# Reading an antibody interface on a nuclease domain

A tyrosine, able both to pack against hydrophobic side chains and to form hydrogen bonds, sits on a strand of our target, a Phage-Barnase-EndoU-ColicinE5/D-RelE like nuclease 3 domain-containing protein from Bacteria candidate phyla. What should an antibody Fv offer this residue and the helices nearby?

Target sequence: MVLTMDVQIDIKEVTIEFNEEKNLLLKETRKISFDEIIEAIDKNQILDDIEHRDKKRYLQQKILVVRVKNYVYAILYVRDKKRGVIFLKTIYPSRVLTKKYIK

Starting antibody: VH: EVQLVQSGAEVKKPGESLKISCKGSGYTSTGLPVGWVRQMPGKGLEWMGIIFPGLSIIRYSPSFQGQVTISADKSITTAYLQWSSLKASDTAMYYCARIDYPSPSDYKSLWGQGTLVTVSS VL: DIVMTQTPLSSPVTLGQPASISCRSSQSLPPIIAILFLSWLQQRPGQPPRLLIYEASFRASGVPDRFSGSGAGTDFTLKISRVEAEDVGVYYCMQSPDFLWTFGGGTKVEIK

Modelled complex:
Amino acid sequence: MVLTMDVQIDIKEVTIEFNEEKNLLLKETRKISFDEIIEAIDKNQILDDIEHRDKKRYLQQKILVVRVKNYVYAILYVRDKKRGVIFLKTIYPSRVLTKKYIK
Amino acid sequence: EVQLVQSGAEVKKPGESLKISCKGSGYTSTGLPVGWVRQMPGKGLEWMGIIFPGLSIIRYSPSFQGQVTISADKSITTAYLQWSSLKASDTAMYYCARIDYPSPSDYKSLWGQGTLVTVSS
Amino acid sequence: DIVMTQTPLSSPVTLGQPASISCRSSQSLPPIIAILFLSWLQQRPGQPPRLLIYEASFRASGVPDRFSGSGAGTDFTLKISRVEAEDVGVYYCMQSPDFLWTFGGGTKVEIK
């Protein structure tokens, strides 16, 4: 039996979820966590939201661009409209985005 | 200096067992992930699987699931690749690697020197 | 699941001339995400692979500027502006979007 743990965190008007096993993998391999991303979101550090609606495909993946300290991250997410939550799938550190937003 | 150092070349017969190793040296974290890659003679690179010793998580490529065993001993910063019964088709070079995703402060890719495994009658 | 297709399989090049290697990913991801985990590796004869390019276009430390990468979405290119003798080897594209590593089939660059 594989135990999968999803974590739910409420930030003001937004409920955010993520998988804790993925969070631990990100901490270990990419030195960044969903907790740090959520803290940055709470501190108004969202730089862009690349959201494409496809009325035929509700599984459209979307990207939040978020600054954490002096680096920029792309966060892959999906919106679960039935539960009113945003599910964070993964975090990518990006030199391309960092150069674009931070001088 | 941080390195991945693999065990030496092996010459084996079909049906024999084998366990090869990949040891991190220098200031390598004991919990860092290690991937295994096969390269058959004259062929390309094939991902076999990865172990996350700090989390006790192992992920296998579907092509290698059930064919090999990946393990680690964190106390000596060593990962292992193991066969219970070798076949001639297991003749290949085997690499261990850490390919870190881009990081704000440090982006590195570490590969072991390779372990040549020859399986012949 | 993910398939990375490289062309050509072999690229014999006159010394000092350019080489161009293509990689196509079967993974359908937004272009900016596909770039983030696209890498190029070089394997010289008798050596383990080494990283050349990450995030599709950034050179790893110590890589000469004659190597350049480009592309987005599913189509990526590695270029060597002027091939030198030390550039002989096999080049692989790689994606690792979810801690799963996928390699292209490789392209052999050789001097003719």
């Amino acid at each position: 039996m594989v135990l999968t743990m999803d974590v739910q965190i409420d930030i003001k008007e937004v409920t955010i979820e993520f998988n804790e096993e993925k969070n631990l993998l990100l901490k270990e391999t990419r030195k960044i966590s969903f907790d740090e991303i959520i803290e940055a979101i709470d501190k108004n550090q969202i730089l862009d939201d690349i959201e494409h609606r496809d009325k035929k495909r509700y599984l459209q993946q979307k990207i939040l661009v978020v600054r954490v300290k002096n680096y920029v991250y792309a966060i892959l997410y999906v919106r679960d409209k039935k539960r009113g939550v945003i599910f964070l799938k993964t975090i990518y550190p990006s030199r391309v985005l960092t150069k674009k937003y931070i001088k | 200096e941080v390195q991945l150092v693999q065990s030496g070349a092996e010459v084996k017969k079909p049906g024999e067992s084998l366990k090869i190793s990949c040891k991190g040296s220098g200031y390598t974290s004991t919990g860092l992930p290690v991937g295994w890659v096969r390269q058959m003679p004259g062929k390309g690179l094939e991902w076999m699987g990865i172990i996350f010793p700090g989390l006790s998580i192992i992920r296998y490529s579907p092509s290698f699931q059930g064919q090999v065993t990946i393990s680690a001993d964190k106390s000596i910063t060593t990962a292992y690749l193991q066969w219970s019964s070798l076949k001639a088709s297991d003749t290949a070079m085997y690499y261990c690697a850490r390919i870190d995703y881009p990081s704000p402060s440090d982006y590195k890719s570490l590969w072991g020197q390779g372990t040549l495994v020859t399986v012949s009658s | 699941d993910i398939v990375m297709t490289q062309t050509p399989l072999s690229s014999p090049v006159t010394l000092g001339q350019p080489a161009s290697i293509s990689c196509r990913s079967s993974q359908s991801l937004p272009p900016i995400i596909a770039i983030l985990f696209l890498s190029w590796l070089q394997q010289r004869p008798g050596q383990p692979p080494r990283l050349l390019i990450y995030e599709a276009s950034f050179r790893a430390s110590g890589v000469p500027d004659r190597f350049s990468g480009s592309g987005a979405g599913t189509d990526f290119t590695l270029k060597i502006s002027r091939v030198e003798a030390e550039d002989v080897g096999v080049y692989y594209c790689m994606q690792s979007p979810d801690f799963l590593w996928t390699f292209g089939g490789g392209t052999k660059v050789e001097i003719k």

All structures and binding outcomes here are computational estimates, and none has been measured. Numbering is sequential along each chain. Each variant is made from, and compared with, the best design so far, called the incumbent.

## The E21 helix and the turn at target S94

What consequence do heavy-chain L55R and P104M have for binding?

Result: Essentially none is predicted, and the incumbent stays. Arginine keeps leucine's contacts with target L24 and L25 and adds a salt bridge to target E21, while methionine, like proline, lies against target Y71. An extra salt bridge need not bring a net gain.

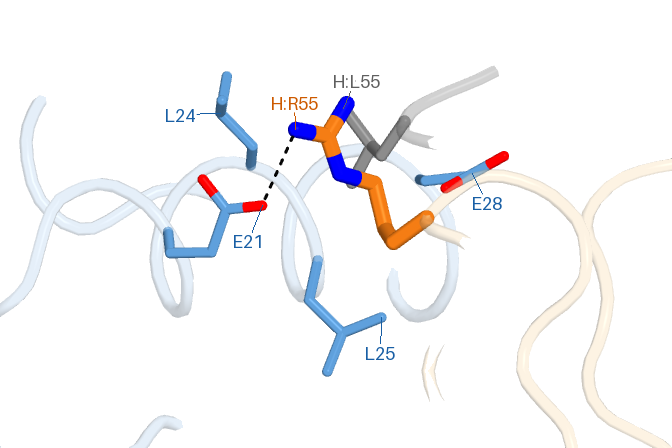
Heavy-chain L55R is shown with target E21, L24, L25 and E28, with the old side chain gray, the new one orange and target residues blue. Dashes in these pictures mark polar contacts in a single prediction; only those that persist from model to model count as bonds in the text.

How does heavy-chain L55R with light-chain E55W compare with the incumbent?

Result: Its predicted affinity falls short. The original glutamate hydrogen-bonds to target S94 and the backbone of target R95 and V96, whereas the variant cannot be placed reliably. Since L55R was just tolerated, suspicion falls on the tryptophan.

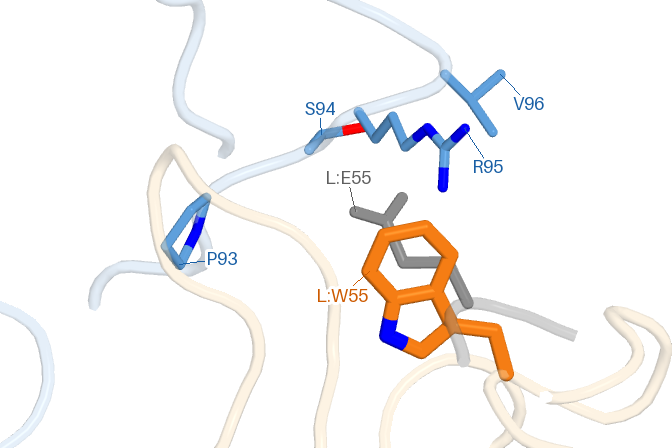
Light-chain E55W is shown with target P93, S94, R95 and V96.

## Around target R30 and P93

After heavy-chain Y107R and light-chain S96D, does the antibody bind more or less avidly?

Result: Far more avidly, by prediction, and both mutations carry forward. The tyrosine had no lasting contact, but arginine donates a hydrogen bond to the backbone of target P93. Light-chain residue 96 goes from grazing target R30 to bonding with it through its own backbone. Heavy-chain Y101 also gains contact with target T29, and heavy-chain S105 with target Y71 and R95. We cannot divide the credit between the mutations.

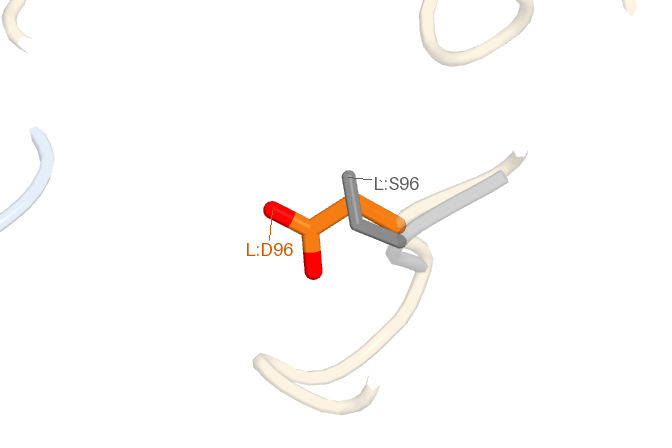
Light-chain S96D is shown, with no target residue near enough to draw.

What happens when the antibody carries light-chain E55L and F99R?

Result: Predicted binding deteriorates sharply, and no dependable pose emerges. Leucine cannot make glutamate's side-chain hydrogen bonds. Arginine replaces a ring nestled among target K22, L25, L26, T29 and R30, bringing positive charge toward two basic residues. Either change could be costly.

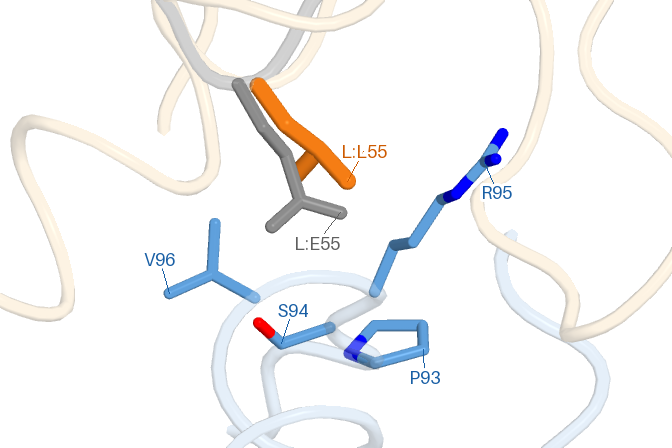
Light-chain E55L is shown on the earlier design's pose with target P93, S94, R95 and V96.

If we make light-chain I33M and E55W, would you expect a stronger or weaker binder?

Result: Much weaker in the model, which leaves its placement uncertain. Isoleucine had rested against target I63 and Y92, so that packing may suffer. Notice, though, that the glutamate bonding to target S94 is gone again.

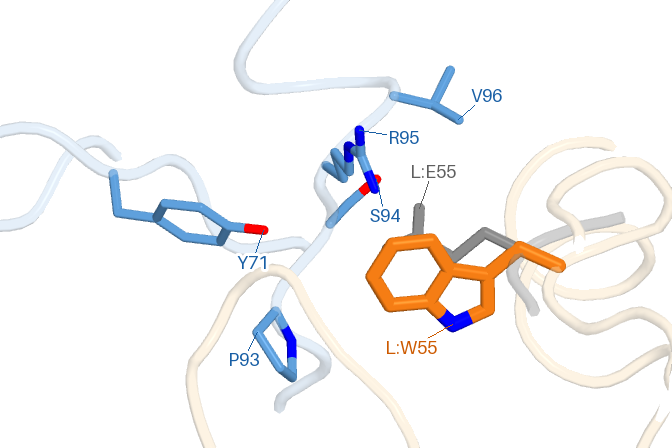
Light-chain E55W is shown with target Y71, P93, S94, R95 and V96.

## Target E28 and the central loops

What do heavy-chain G54H and R59P do to binding?

Result: Predicted binding becomes stronger, making this the incumbent. Glycine only brushed target E28, whereas histidine reaches it with a hydrogen bond. Proline gives up arginine's salt bridge to target E21. The antibody shifts, losing some packing on target L24, L25 and T29, while the backbone of heavy-chain P104 and S105 bonds to target Y71. The gains apparently outweigh the losses, though that need not mean both mutations help.

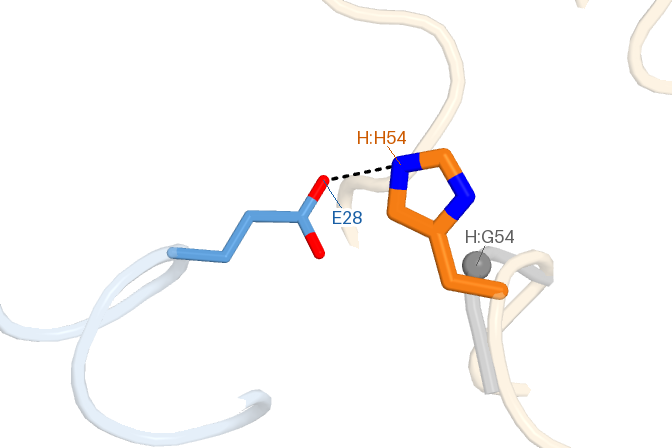
Heavy-chain G54H is shown with target E28, the old binder laid onto the new pose.

How does a variant with heavy-chain P33W and R107Y measure up?

Result: It falls far short in predicted affinity. Tryptophan keeps proline's contact with target T29 and adds target E28. Tyrosine, however, scarcely reaches target P93, where arginine had bonded to both that backbone and target Y92. Losing arginine is a plausible cause, although tryptophan's bulk may contribute.

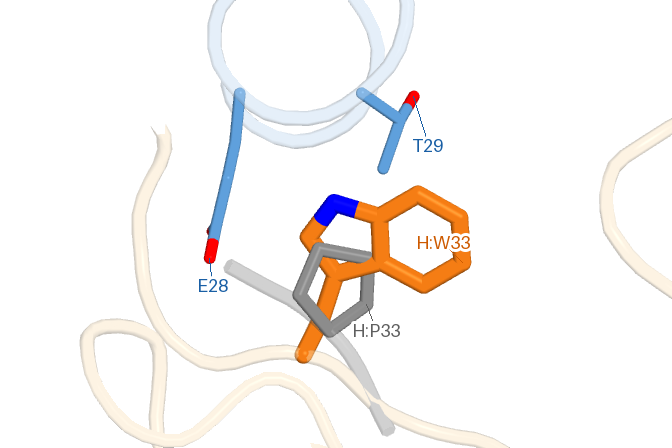
Heavy-chain P33W is shown with target E28 and T29, the old binder laid onto the new pose.

With heavy-chain R107E and light-chain I32V, is the target held more or less avidly?

Result: Far less avidly, the computation suggests, with no trustworthy pose to inspect. Glutamate cannot replace arginine as a donor to the carbonyl of target P93. Valine also shortens a side chain that touched target I50 and L97, so the cause is not isolated.

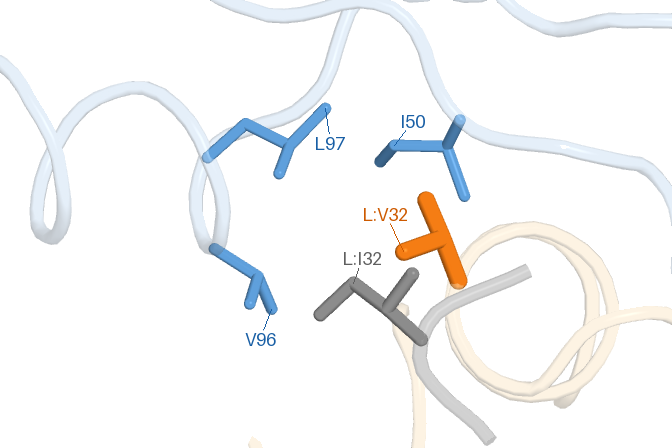
Light-chain I32V is shown with target I50, V96 and L97.

What happens to binding with heavy-chain G31T and light-chain D98W?

Result: It is predicted to deteriorate. Threonine hydrogen-bonds to target E28, as glycine's backbone did. Tryptophan trades aspartate's salt bridge to target K22 and hydrogen bond to target T90 for packing against target H52, Q61 and L76. The pose moves, and hydrogen bonds to target R30 and Y92 disappear. The new packing seems insufficient repayment.

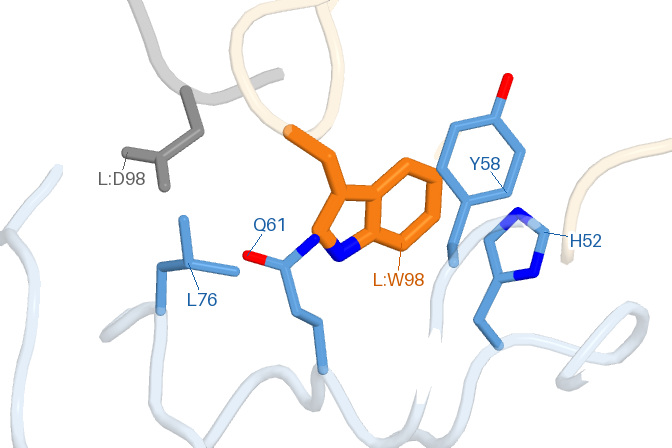
Light-chain D98W is shown with target H52, Y58, Q61 and L76, the old binder laid onto the new pose.

## Target E21 and the strand tyrosines

Would you call the antibody stronger or weaker after heavy-chain P59R and light-chain F37I?

Result: Stronger, as modelled, and both mutations are kept. Arginine restores the salt bridge to target E21 that proline lacked, and isoleucine maintains phenylalanine's contact with target Y92 using less bulk. The pose shifts and packing on target L24, L25 and T29 returns, although heavy-chain R107 loses its bond to target Y92. The antibody may benefit from recovering this grip on the helix while retaining heavy-chain H54.

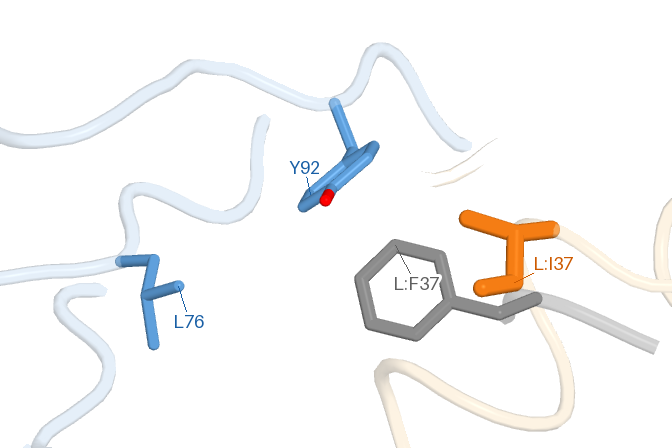
Light-chain F37I is shown with target L76 and Y92.

What follows from heavy-chain S105Q and D106L?

Result: Predicted binding is about unchanged, so the incumbent stays. Glutamine retains serine's contacts with target Y71 and R95 and adds target T98. Heavy-chain residue 106 only skims target R95 as either aspartate or leucine, which may explain why so different a side chain is tolerated.

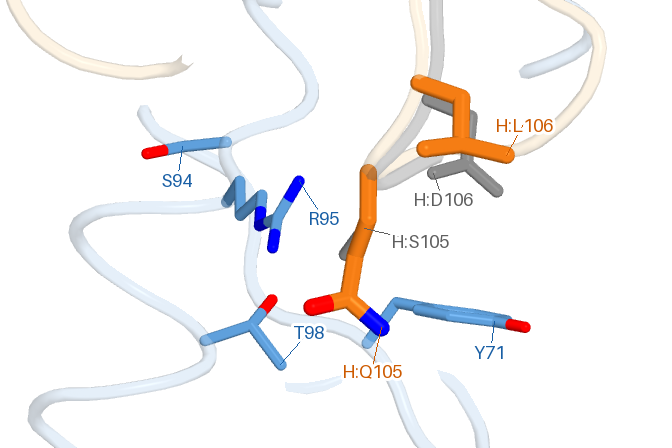
Heavy-chain S105Q and D106L are shown with target Y71, S94, R95 and T98.

## The helix faces at target L25 and R95

Where does heavy-chain F52R with light-chain E55T stand against the incumbent?

Result: Far below it in computed affinity, and without a reliable pose. Phenylalanine had covered target L25 and T29, a surface probably ill suited to a charge. Threonine is polar, but it is uncharged and may be too short to reproduce glutamate's bonds around target S94.

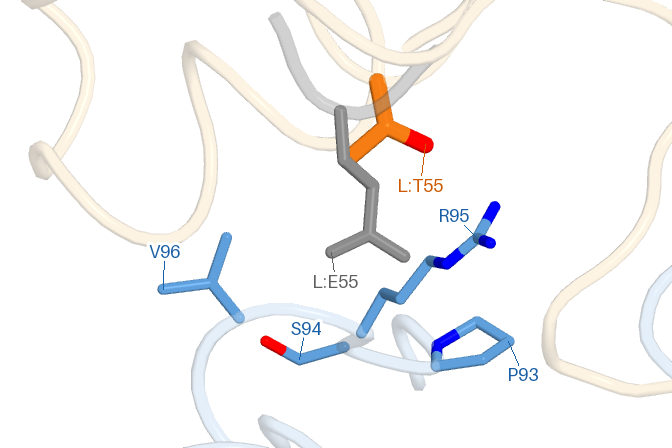
Light-chain E55T is shown with target P93, S94, R95 and V96.

After heavy-chain F52M and S105Q, is binding more or less avid?

Result: Less avid, the model suggests. Methionine still touches target L25 and T29 and adds target E28, but heavy-chain L55 loses target L25. Glutamine again reaches target T98. Because S105Q was tolerated earlier, the likelier cost is exchanging a flat ring for a flexible chain.

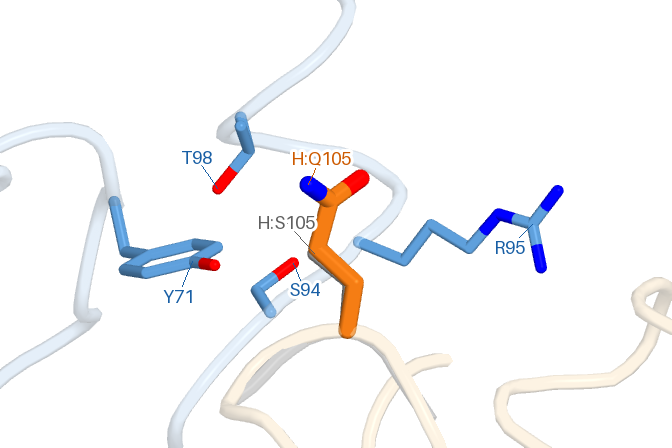
Heavy-chain S105Q is shown with target Y71, S94, R95 and T98.

What becomes of binding with light-chain L36N and E55M?

Result: It deteriorates greatly in the prediction. Asparagine exchanges leucine's contact with target S94 for one with target Y92 and a bond to the backbone of target P93, a bond that heavy-chain R107 loses. Methionine touches target R95 but makes none of glutamate's hydrogen bonds. Similar length appears to be no substitute for a carboxylate.

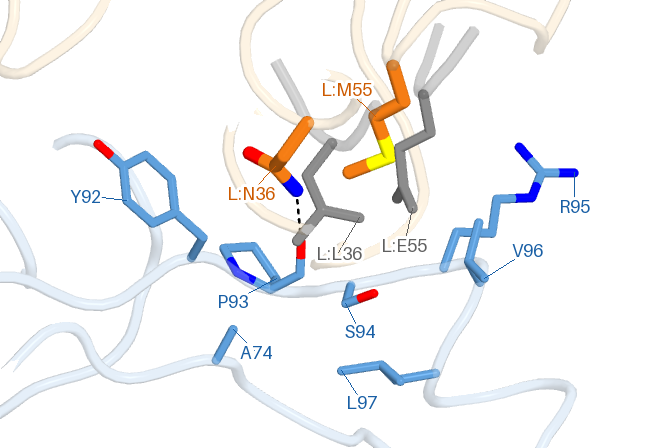
Light-chain E55M and L36N are shown with target A74, Y92, P93, S94, R95, V96 and L97.

Would heavy-chain F52I and I57P give a stronger or weaker binder?

Result: Weaker, by computation. The new isoleucine keeps target L25 but loses target T29. Proline abandons contacts with target L3, E21 and L25, and the nearby heavy-chain R59 salt bridge disappears. Thinner coverage of the helix probably explains the decline.

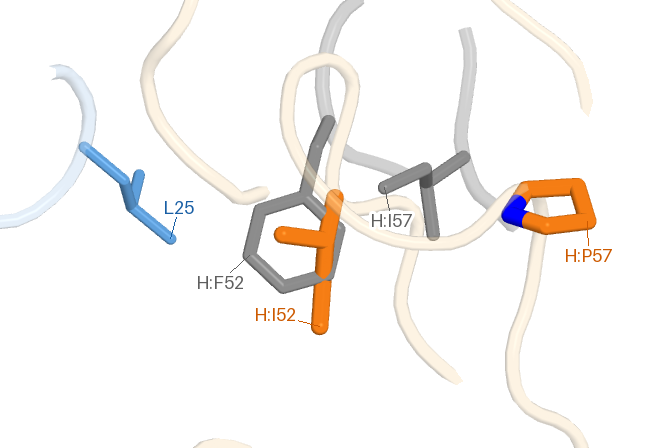
Heavy-chain F52I and I57P are shown with target L25, the old binder laid onto the new pose.

## Target E21 and I63

What consequence do heavy-chain R59M and light-chain I32Y have?

Result: Predicted binding becomes weaker. Methionine forfeits the salt bridge to target E21. Tyrosine keeps isoleucine's contact with target I63 and adds target I50, while light-chain P30 loses its own contact with target I63. New light-chain contacts with target R57 and Y58 apparently do not compensate.

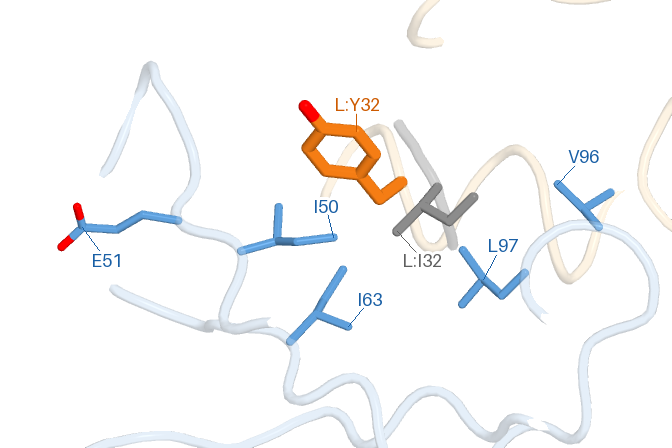
Light-chain I32Y is shown with target I50, E51, I63, V96 and L97.

## The whole interface

The best design is the incumbent established by heavy-chain P59R and light-chain F37I. It differs from the start by heavy-chain G54H and Y107R and light-chain F37I and S96D, heavy-chain position 59 having returned to arginine. Its interface is confidently modelled, and its predicted binding is far better than the starting antibody's.

Its sequence: VH: EVQLVQSGAEVKKPGESLKISCKGSGYTSTGLPVGWVRQMPGKGLEWMGIIFPHLSIIRYSPSFQGQVTISADKSITTAYLQWSSLKASDTAMYYCARIDYPSPSDRKSLWGQGTLVTVSS VL: DIVMTQTPLSSPVTLGQPASISCRSSQSLPPIIAILILSWLQQRPGQPPRLLIYEASFRASGVPDRFSGSGAGTDFTLKISRVEAEDVGVYYCMQDPDFLWTFGGGTKVEIK

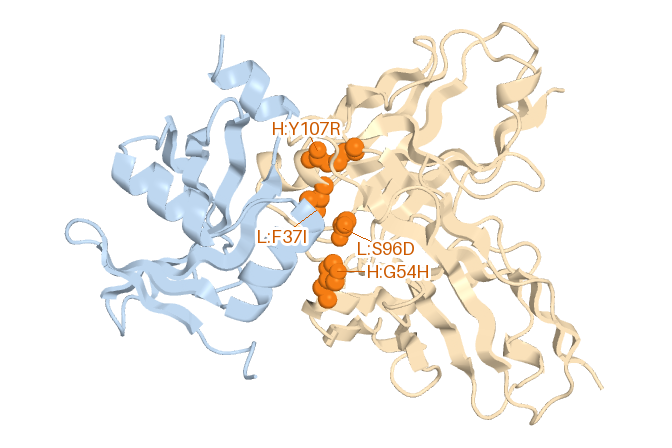
The whole complex is shown with the target pale blue, the antibody pale orange and side chains that differ from the start as orange spheres.

So what does this target want? The predictions favor hydrogen-bonding partners for the stretch from target P93 to V96: light-chain E55 as acceptor and heavy-chain R107 as donor. Every variant that removes either fares worse, although each also carries another mutation.

Along the helix from target E21 to R30, they favor hydrophobic cover from aromatic heavy-chain F52 and light-chain F99, supported by heavy-chain I57. Polar partners border that patch: heavy-chain R59 for target E21, light-chain D98 for target K22, and heavy-chain H54 beside target E28. Isoleucines at light-chain positions 32, 33 and 37 cover target I63 and our opening tyrosine, target Y92. Heavy-chain positions 55 and 104 to 106 appear more forgiving.

The predictions argue against replacing the helix-facing aromatic rings, putting proline at heavy-chain position 57, or trading charged partners for hydrophobic bulk, even when that bulk finds new surface to touch.